Student: How does an antibody grip a surface that mixes charged groups, aromatic rings and exposed backbone? That is the problem posed by this HTH LytTR-type domain-containing protein from Emticicia.

The target: MMNTVKILHKKRVFADEIVMLKGNVNYTELHFKNGKKIILAKTLKILYSTFSEHGFFRINRSNAVNIRYLSKTLENYAVVKLVNNVELNVSRRRRKHLKEFIYETTNI

The starting antibody Fv: VH: QVQLKQSGPGLVQPGGSLSITCTVSGFSDGIDYDHWVRQSPGKGLEWLGVIFDDGDAKYNTPFTSRLSINKDNSKSQVFFKMNSLQSNDTAIYYCARLEIGEEPFKLYWGQGTLVTVSA VL: DIQMTQSPVILSVSPGERVSFSCRASQSVSSYLHWYQQRTNGSPRLLIKYATTLESGIPSRFSGSGSGTDFTLSINSVESEDIADYYCQQSSGSTRTFGAGTKLELK

A model of the two together, with the target as the first chain:
């Protein structure tokens, strides 16, 4: 099932409805495109391992973004802007990987 | 609205060089990847390479020795240069821009440039 | 390189009929398979991206299916404006390859 992701034992969500994952030490927020948020008692590392095959890319310690909702990038991949106007910093070590990830997931 | 305009058709002698300029207008400030694709009767559609918004380029393996793609972001131009053309390089050459942003990965094509390598 | 094999070379159908185009990859491309239409004297036009996703502005009579190595583009009721060449293209990894195309013509 490539369109849904299991987030809890009995709960699945549609990955394409989620704009980003925002991690804290002990929990992760799932931000939906309709403005809804779900908070899970799981680390970003754990959730990212599940979401990474659905077009999500971890840009820094605290954030993974769904590439299909990327609005633009600034400063040579140092900043991403999402369709909800959120701007997030990309860790220096991730910038080349972000460029490659975008290239490898695009339709040409 | 994004538009790509390619410099006009070319007649190239065997062994000669090809240069095409793709000028882009109407674009947003997002990520732009500029691809080059050619279409010939013998090989159909062939991907030739891409230049990223930072100026790095990737080339399809058969073309790495004779193809260079460069860009000037201040002029919104992409430059395609290929050397050592032979008759089987006769094709329509396209630039295509992938814009990241408004709709996930929107693709725009130039009008094509017919290049003829005289026998 | 990943080879893309399209079949058949030519499809001849009557208006209103359902038609299917086949594309096979020499190795898995996951869902990174895209379909293009090209009318005579036109530039390629993206129809379907990521095997199944209809591009904005493309009529709903077009659909795509498949994953891995075997992919299908379908038109559920062919119209005269659909006369064109159809190409599949993979974007898995660092290079891109196109199939040789299938020509759609009306009887």
């Amino acid at each position: 099932m490539m369109n849904t992701v299991k987030i809890l034992h009995k709960k699945r969500v549609f990955a394409d409805e989620i704009v980003m994952l925002k991690g804290n030490v002990n929990y992760t927020e799932l931000h939906f495109k309709n403005g809804k948020k779900i908070i899970l008692a799981k680390t970003l590392k754990i959730l990212y391992s599940t979401f990474s095959e659905h077009g999500f890319f971890r840009i820094n310690r605290s954030n993974a973004v769904n590439i299909r909702y990327l609005s633009k990038t600034l400063e040579n991949y140092a900043v991403v802007k999402l369709v909800n106007n959120v701007e997030l910093n990309v860790s220096r070590r991730r910038r080349k990987h972000l460029k490659e990830f975008i290239y490898e997931t695009t339709n040409i | 609205q994004v538009q790509l305009k390619q410099s006009g058709p070319g007649l190239v002698q065997p062994g000669g060089s090809l240069s095409i300029t793709c000028t882009v207008s109407g674009f947003s400030d997002g990520i732009d990847y500029d691809h080059w694709v050619r279409q010939s009767p013998g090989k159909g559609l062939e991907w030739l390479g891409v230049i990223f918004d930072d100026g790095d380029a990737k080339y399809n393996t058969p073309f790495t020795s004779r193809l260079s793609i460069n860009k000037d972001n201040s002029k919104s131009q992409v430059f395609f240069k290929m050397n050592s053309l032979q008759s089987n390089d006769t094709a329509i050459y396209y630039c295509a821009r992938l814009e990241i942003g408004e709709e996930p990965f929107k693709l725009y094509w130039g009008q094509g440039t017919l290049v003829t390598v005289s026998a | 390189d990943i080879q893309m094999t399209q079949s058949p070379v030519i499809l001849s159908v009557s208006p209103g009929e359902r038609v299917s185009f086949s594309c096979r990859a020499s190795q898995s491309v996951s869902s990174y398979l895209h379909w293009y239409q090209q009318r005579t004297n036109g530039s390629p036009r993206l129809l379907i991206k990521y095997a199944t996703t209809l591009e904005s502005g493309i009529p709903s009579r077009f659909s795509g299916s498949g994953s891995g190595t075997d992919f299908t583009l379908s038109i559920n009721s062919v119209e005269s404006e659909d006369i064109a060449d159809y190409y599949c293209q993979q974007s898995s990894g660092s290079t891109r390859t196109f199939g040789a195309g299938t020509k759609l013509e009306l009887k």

Tutor: Charges need partners, rings need cover, and backbone needs hydrogen bonds to replace the water it loses. Every structure and outcome here comes from computation, with no assay behind it. H: and L: mark the binder's heavy and light chains, each numbered sequentially, and target residues have no prefix.

At the start, H:Y33 and H:F52 lie against Y103 on a target helix, while H:D54 and H:D56 pair with nearby K99. CDR-H3 and the light chain surround the tail, T106 to I108.

Student: In the first round, is binding increased, decreased or unchanged by H:G30S?

Tutor: Essentially unchanged, by prediction. In CDR-H1, glycine and serine both only graze S71 and K72. A salt bridge appears between H:D29 and K72 without evident benefit, so the starting design remains the baseline.

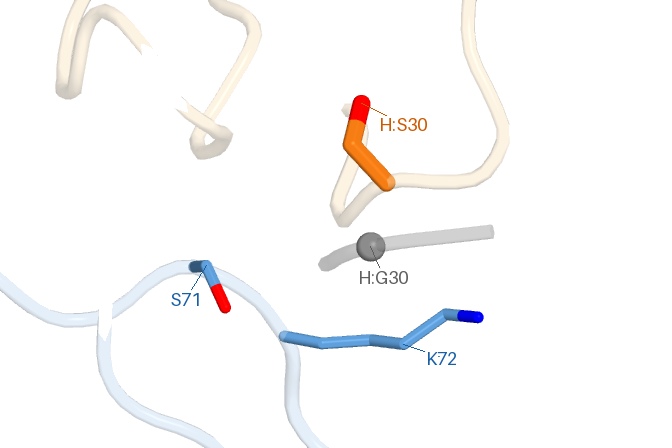
H:G30S near S71 and K72, with the old side chain gray, the new one orange and target residues blue. Each close-up shows one of several predicted models, with close polar atoms joined by dashes; the text counts only contacts that most of the models share.

Student: How do you rate L:S91R?

Tutor: Beneficial, most likely. This CDR-L3 serine hydrogen-bonds to the backbone of T106. Arginine instead bonds to the Y103 backbone, lies against E104 and I108, and forms a salt bridge with E104. Its reach and positive charge plausibly outweigh losses elsewhere, including the bridge from H:K58 to E100. L:R91 enters the baseline.

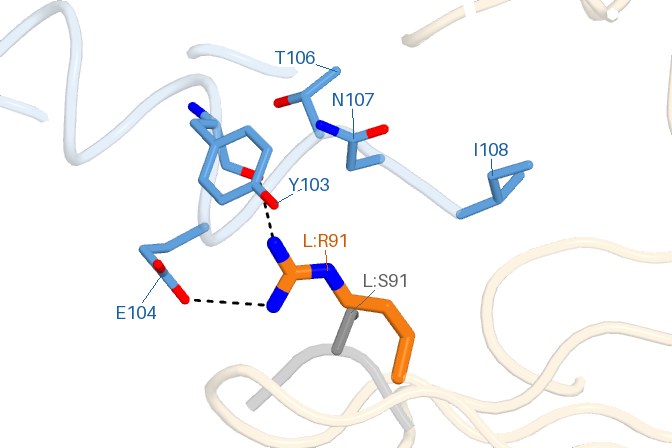
L:S91R with Y103, E104, T106, N107 and I108.

Student: What happens to binding with H:D56E?

Tutor: It likely stays put. Either acid at this CDR-H2 position forms a salt bridge with K99, whose flexible side chain can presumably accommodate the extra length. We keep aspartate.

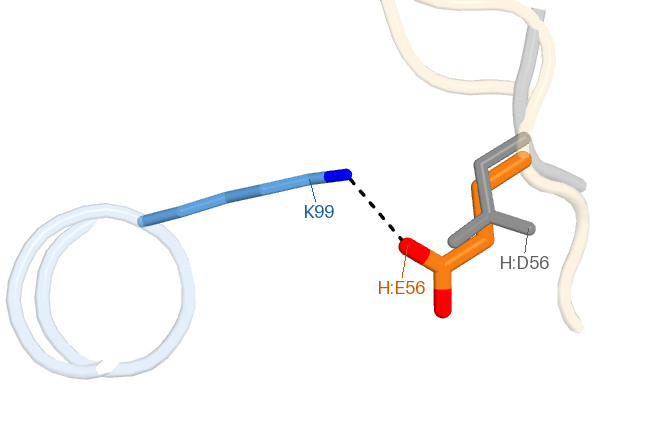
H:D56E beside K99.

Student: How would binding shift with H:L98N?

Tutor: It would probably not shift. In CDR-H3, leucine rests against N107 and I108. Asparagine still touches N107 and adds hydrogen bonds to the backbone of T106 and I108. Elsewhere, H:I100 leaves L70 and H:E103 loses its bridge to K33, so gains and losses may cancel. The baseline stands.

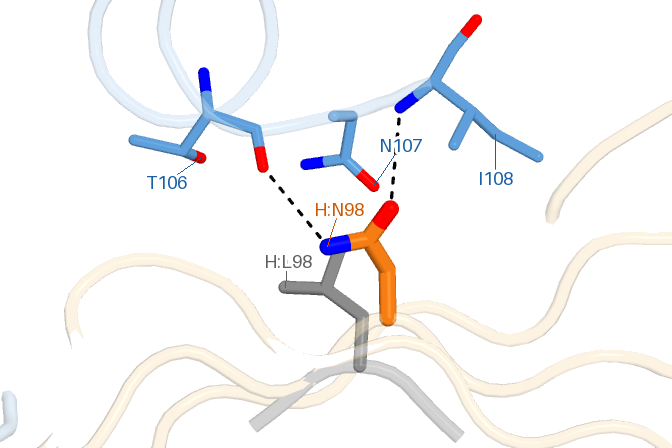
H:L98N with T106, N107 and I108.

Student: Does H:D54E push affinity up or down?

Tutor: Neither way, in the prediction. Glutamate preserves this CDR-H2 salt bridge to K99 and adds some packing against the lysine. Length seems unimportant for either acid facing K99, and the substitution is not kept.

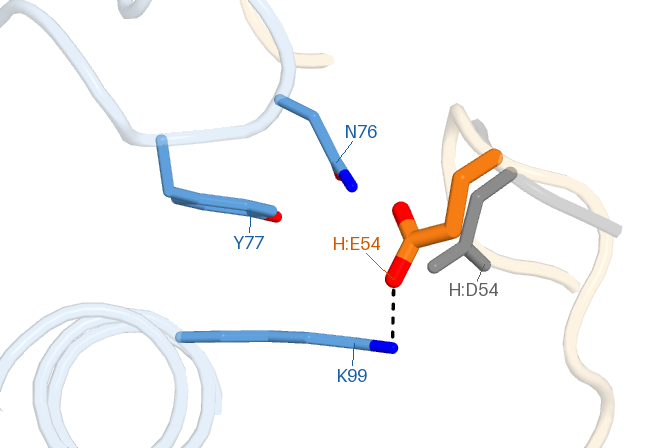
H:D54E with N76, Y77 and K99.

Student: Is H:I100M good or bad news for binding?

Tutor: The prediction is neutral. This CDR-H3 isoleucine contacts L70 and T106, whereas methionine contacts I102 and T106. Trading one hydrophobic neighbor for another appears to be an even exchange, so isoleucine stays.

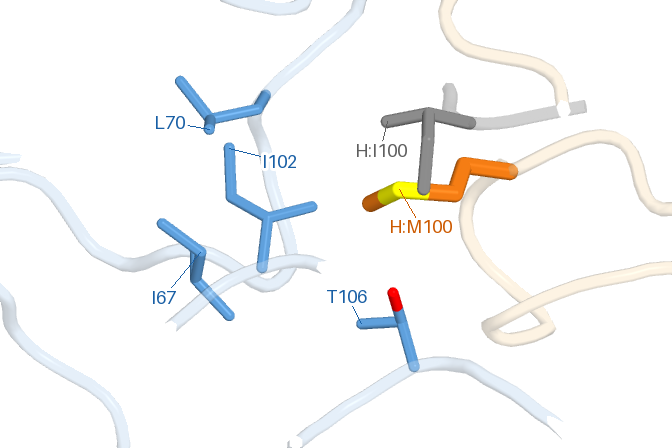
H:I100M among I67, L70, I102 and T106.

Student: How would you classify the effect of L:R91G?

Tutor: Predicted binding is decreased. Glycine makes no lasting contact with the target, giving up the E104 salt bridge, the Y103 backbone bond and the packing on I108. H:Y33 and H:H35 also lose contacts with N107, suggesting that arginine helps seat the tail. We retain it.

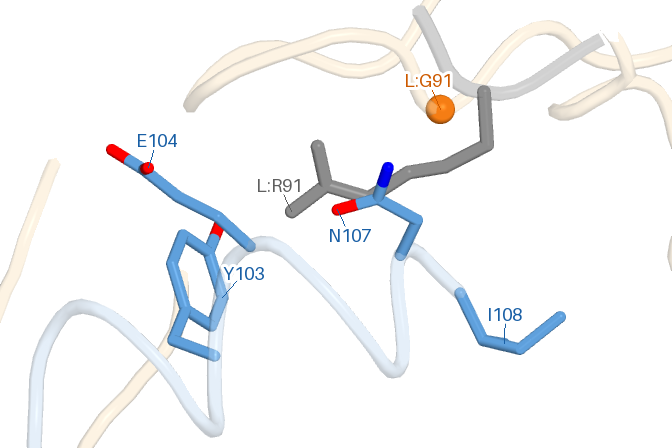
L:R91G with Y103, E104, N107 and I108.

Student: What is your rating of H:K58L?

Tutor: Neutral, most likely. In the baseline, this CDR-H2 lysine lies against Y103 and no longer pairs with E100. Leucine covers Y103 too, so a nonpolar stretch of side chain seems sufficient. The baseline is unchanged.

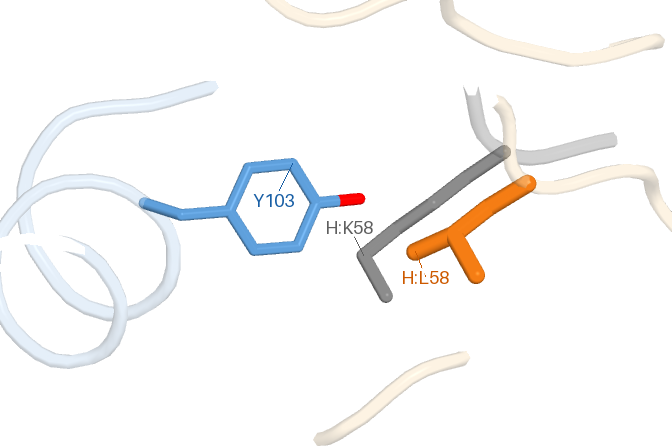
H:K58L beside Y103.

Student: Where does binding go with L:R91A?

Tutor: It likely goes down sharply. Alanine only brushes E104 and T106, replacing none of arginine's interactions, and the binder shifts on the target. Serine, glycine and alanine all trail arginine, consistent with a need for reach and charge, though the contacts don't explain why alanine fares worse than glycine. Arginine stays.

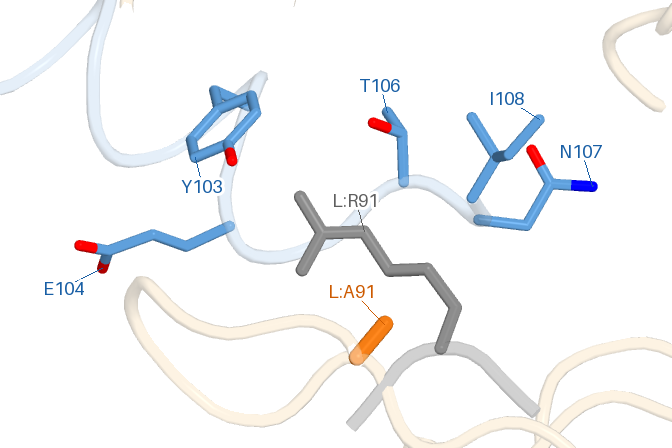
L:R91A with Y103, E104, T106, N107 and I108.

Student: How would binding respond to H:I100T?

Tutor: It would probably hold steady. The smaller, more polar threonine gives up L70 and hardly reaches T106. Together with methionine, this suggests that isoleucine's packing contributes little here. The substitution is set aside.

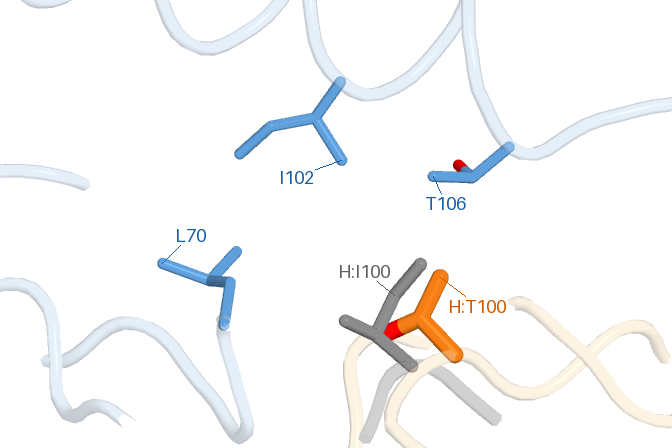
H:I100T with L70, I102 and T106.

Student: Which way does H:P104L move affinity?

Tutor: Up, as modelled. Proline and leucine both contact R68 and T106 from CDR-H3, so their partners alone don't explain it. Removing proline's ring may let the loop settle differently: H:E103 releases K33 and Y69, and H:E102 engages them in the new structure. H:I31 also reaches L70, and H:Y33 reaches I102. H:L104 joins L:R91 in the baseline.

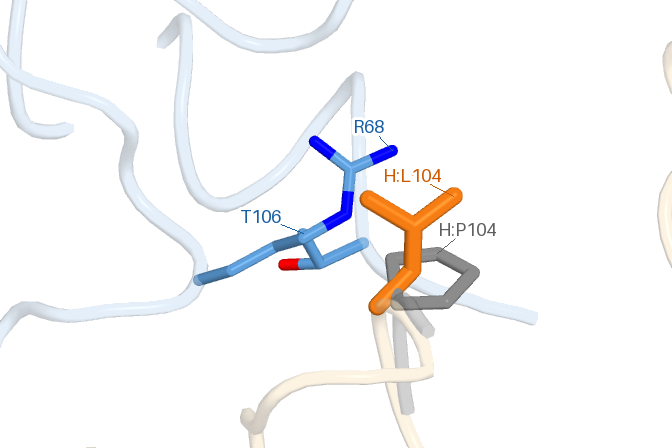
H:P104L with R68 and T106, the old binder overlaid on the new pose.

Student: What is the news on H:L98Y?

Tutor: Binding is predicted to suffer. Leucine now touches T106 and N107, while tyrosine bonds to the T106 backbone and lies against N107 and I108. That looks productive, but H:E102 loses its K33 salt bridge and its backbone bond to R68. The bulky ring may disturb the rest of the loop, and we keep leucine.

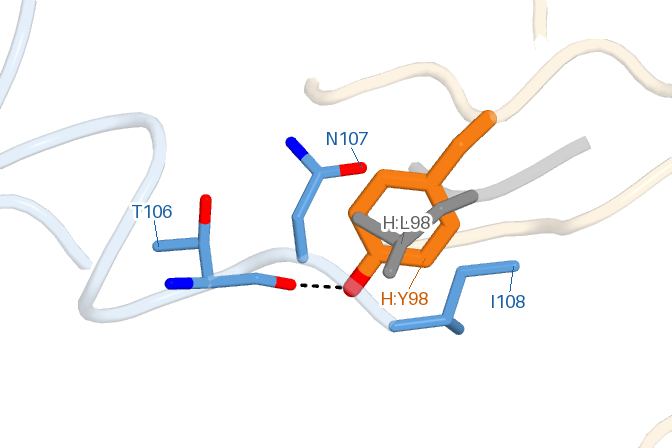
H:L98Y with T106, N107 and I108.

Student: Is binding increased, decreased or unchanged by H:F52E?

Tutor: Greatly decreased, by prediction. This CDR-H2 phenylalanine covers K99 and Y103. Glutamate forms a salt bridge with K99 but abandons that packing, the pose moves, and H:E102 loses K33, R68 and Y69. With acids already beside K99, another is probably a poor trade for the ring. Phenylalanine stays.

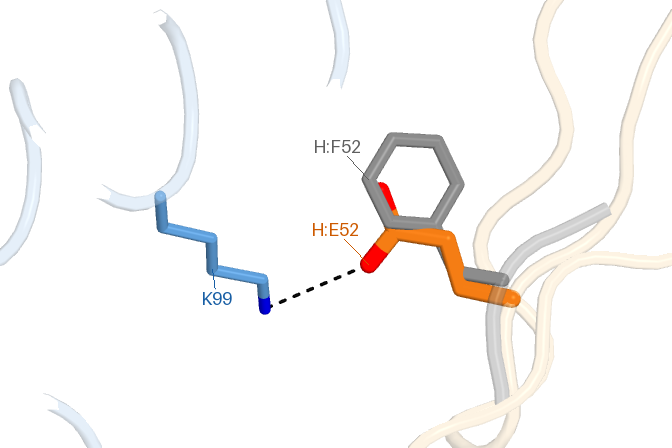
H:F52E beside K99, the old binder overlaid on the new pose.

Student: How do you rate H:F105L?

Tutor: Most likely neutral. In CDR-H3, phenylalanine spans T106, N107 and I108, while leucine reaches only T106. Neighboring H:L104 picks up I67, which may compensate. This ring seems more dispensable than H:F52, but the baseline stays as it is.

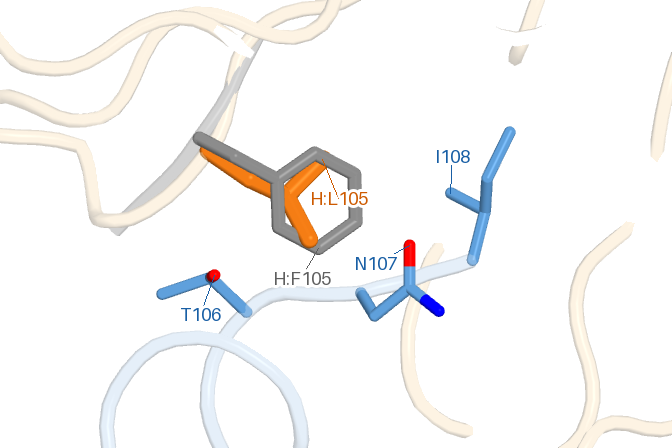
H:F105L with T106, N107 and I108.

Student: What happens to binding in the L:Y50F variant?

Tutor: It likely stays level. This CDR-L2 tyrosine hydrogen-bonds to the backbone of T105 and N107. Phenylalanine lacks the hydroxyl and rests on T106 instead. Those bonds may be worth little more than bonds to water, or the packing may offset them. We keep tyrosine.

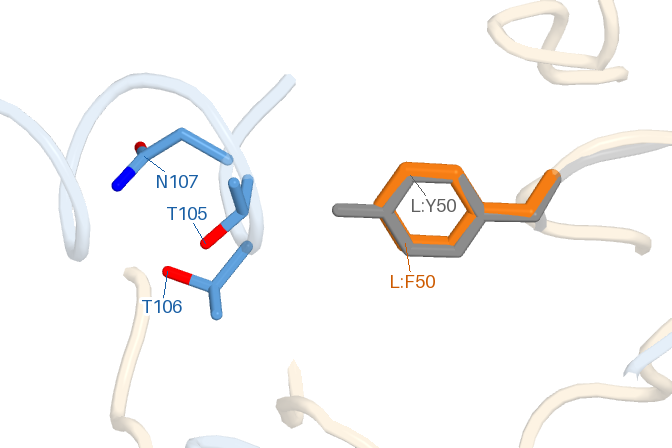
L:Y50F with T105, T106 and N107, the old binder overlaid on the new pose.

Student: How would binding shift with H:Y33N?

Tutor: It would likely weaken. From CDR-H1, tyrosine packs against I102 and Y103 and bonds to the Y103 backbone. Asparagine offers only a hydrogen bond to N107. The lost packing is the likelier cause, since that backbone bond also vanishes in several neutral rounds. Tyrosine remains.

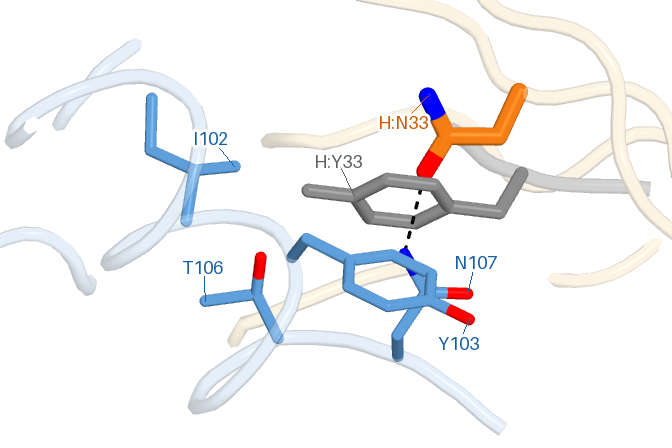
H:Y33N with I102, Y103, T106 and N107.

Student: On the current baseline, does H:L98N push affinity up or down?

Tutor: Up, according to the prediction, and it is kept. In place of leucine's packing on T106 and N107, asparagine bonds to the backbone of T106 and I108 while still touching N107. H:H35 gains packing on N107 and H:I100 on R68, although L:H34 and L:Y50 lose bonds to the N107 backbone.

The same substitution makes the same bonds in round four with no benefit, and the two baselines differ only by H:P104L. That change may let the loop accept a compact amide without sacrificing its other contacts.

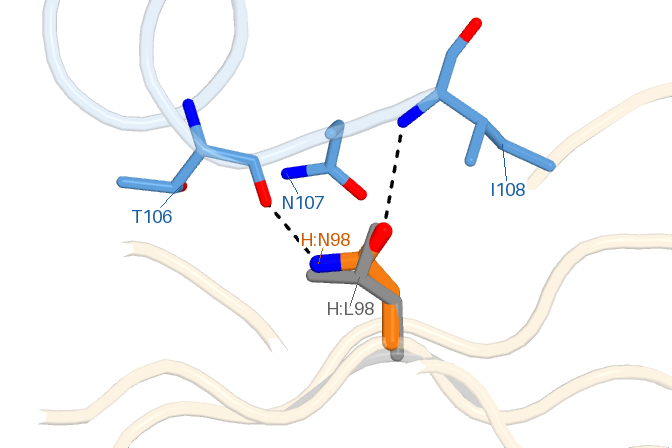
H:L98N with T106, N107 and I108.

Student: Which design is best overall?

Tutor: The one carrying L:S91R, H:P104L and H:L98N. It is predicted to bind far better than the start, with a confidently modelled interface.

Its sequence: VH: QVQLKQSGPGLVQPGGSLSITCTVSGFSDGIDYDHWVRQSPGKGLEWLGVIFDDGDAKYNTPFTSRLSINKDNSKSQVFFKMNSLQSNDTAIYYCARNEIGEELFKLYWGQGTLVTVSA VL: DIQMTQSPVILSVSPGERVSFSCRASQSVSSYLHWYQQRTNGSPRLLIKYATTLESGIPSRFSGSGSGTDFTLSINSVESEDIADYYCQQRSGSTRTFGAGTKLELK

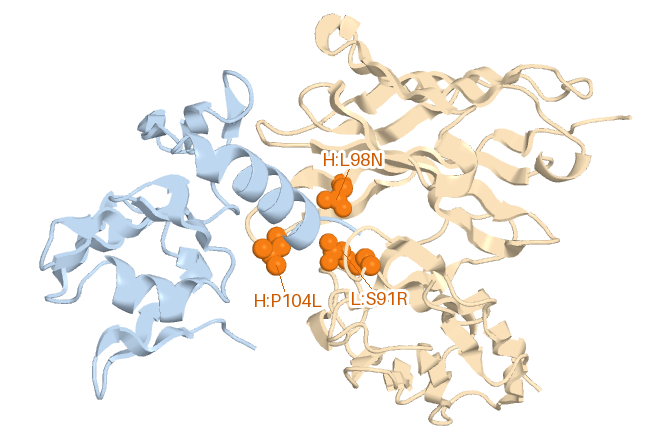
The final complex, with the target pale blue, the binder pale orange and side chains that differ from the start as orange spheres.

Student: So what does this target want from a binder?

Tutor: The predictions favor an interface built around Y103, E104 and the tail ending at I108. They favor arginine at L:91, reaching E104 and the nearby backbone, and aromatic rings at H:33 and H:52 against Y103. In CDR-H3, they prefer leucine to proline at H:104 and, with that in place, asparagine at H:98 to bond with the tail's backbone.

Either acid serves at H:54 or H:56 opposite K99, and H:30, H:58, H:100, H:105 and L:50 tolerate the substitutions tried. The predictions argue against small residues at L:91, a bulky ring at H:98, and trading the rings at H:33 or H:52 for shorter polar groups, even when that offers a new hydrogen bond or salt bridge.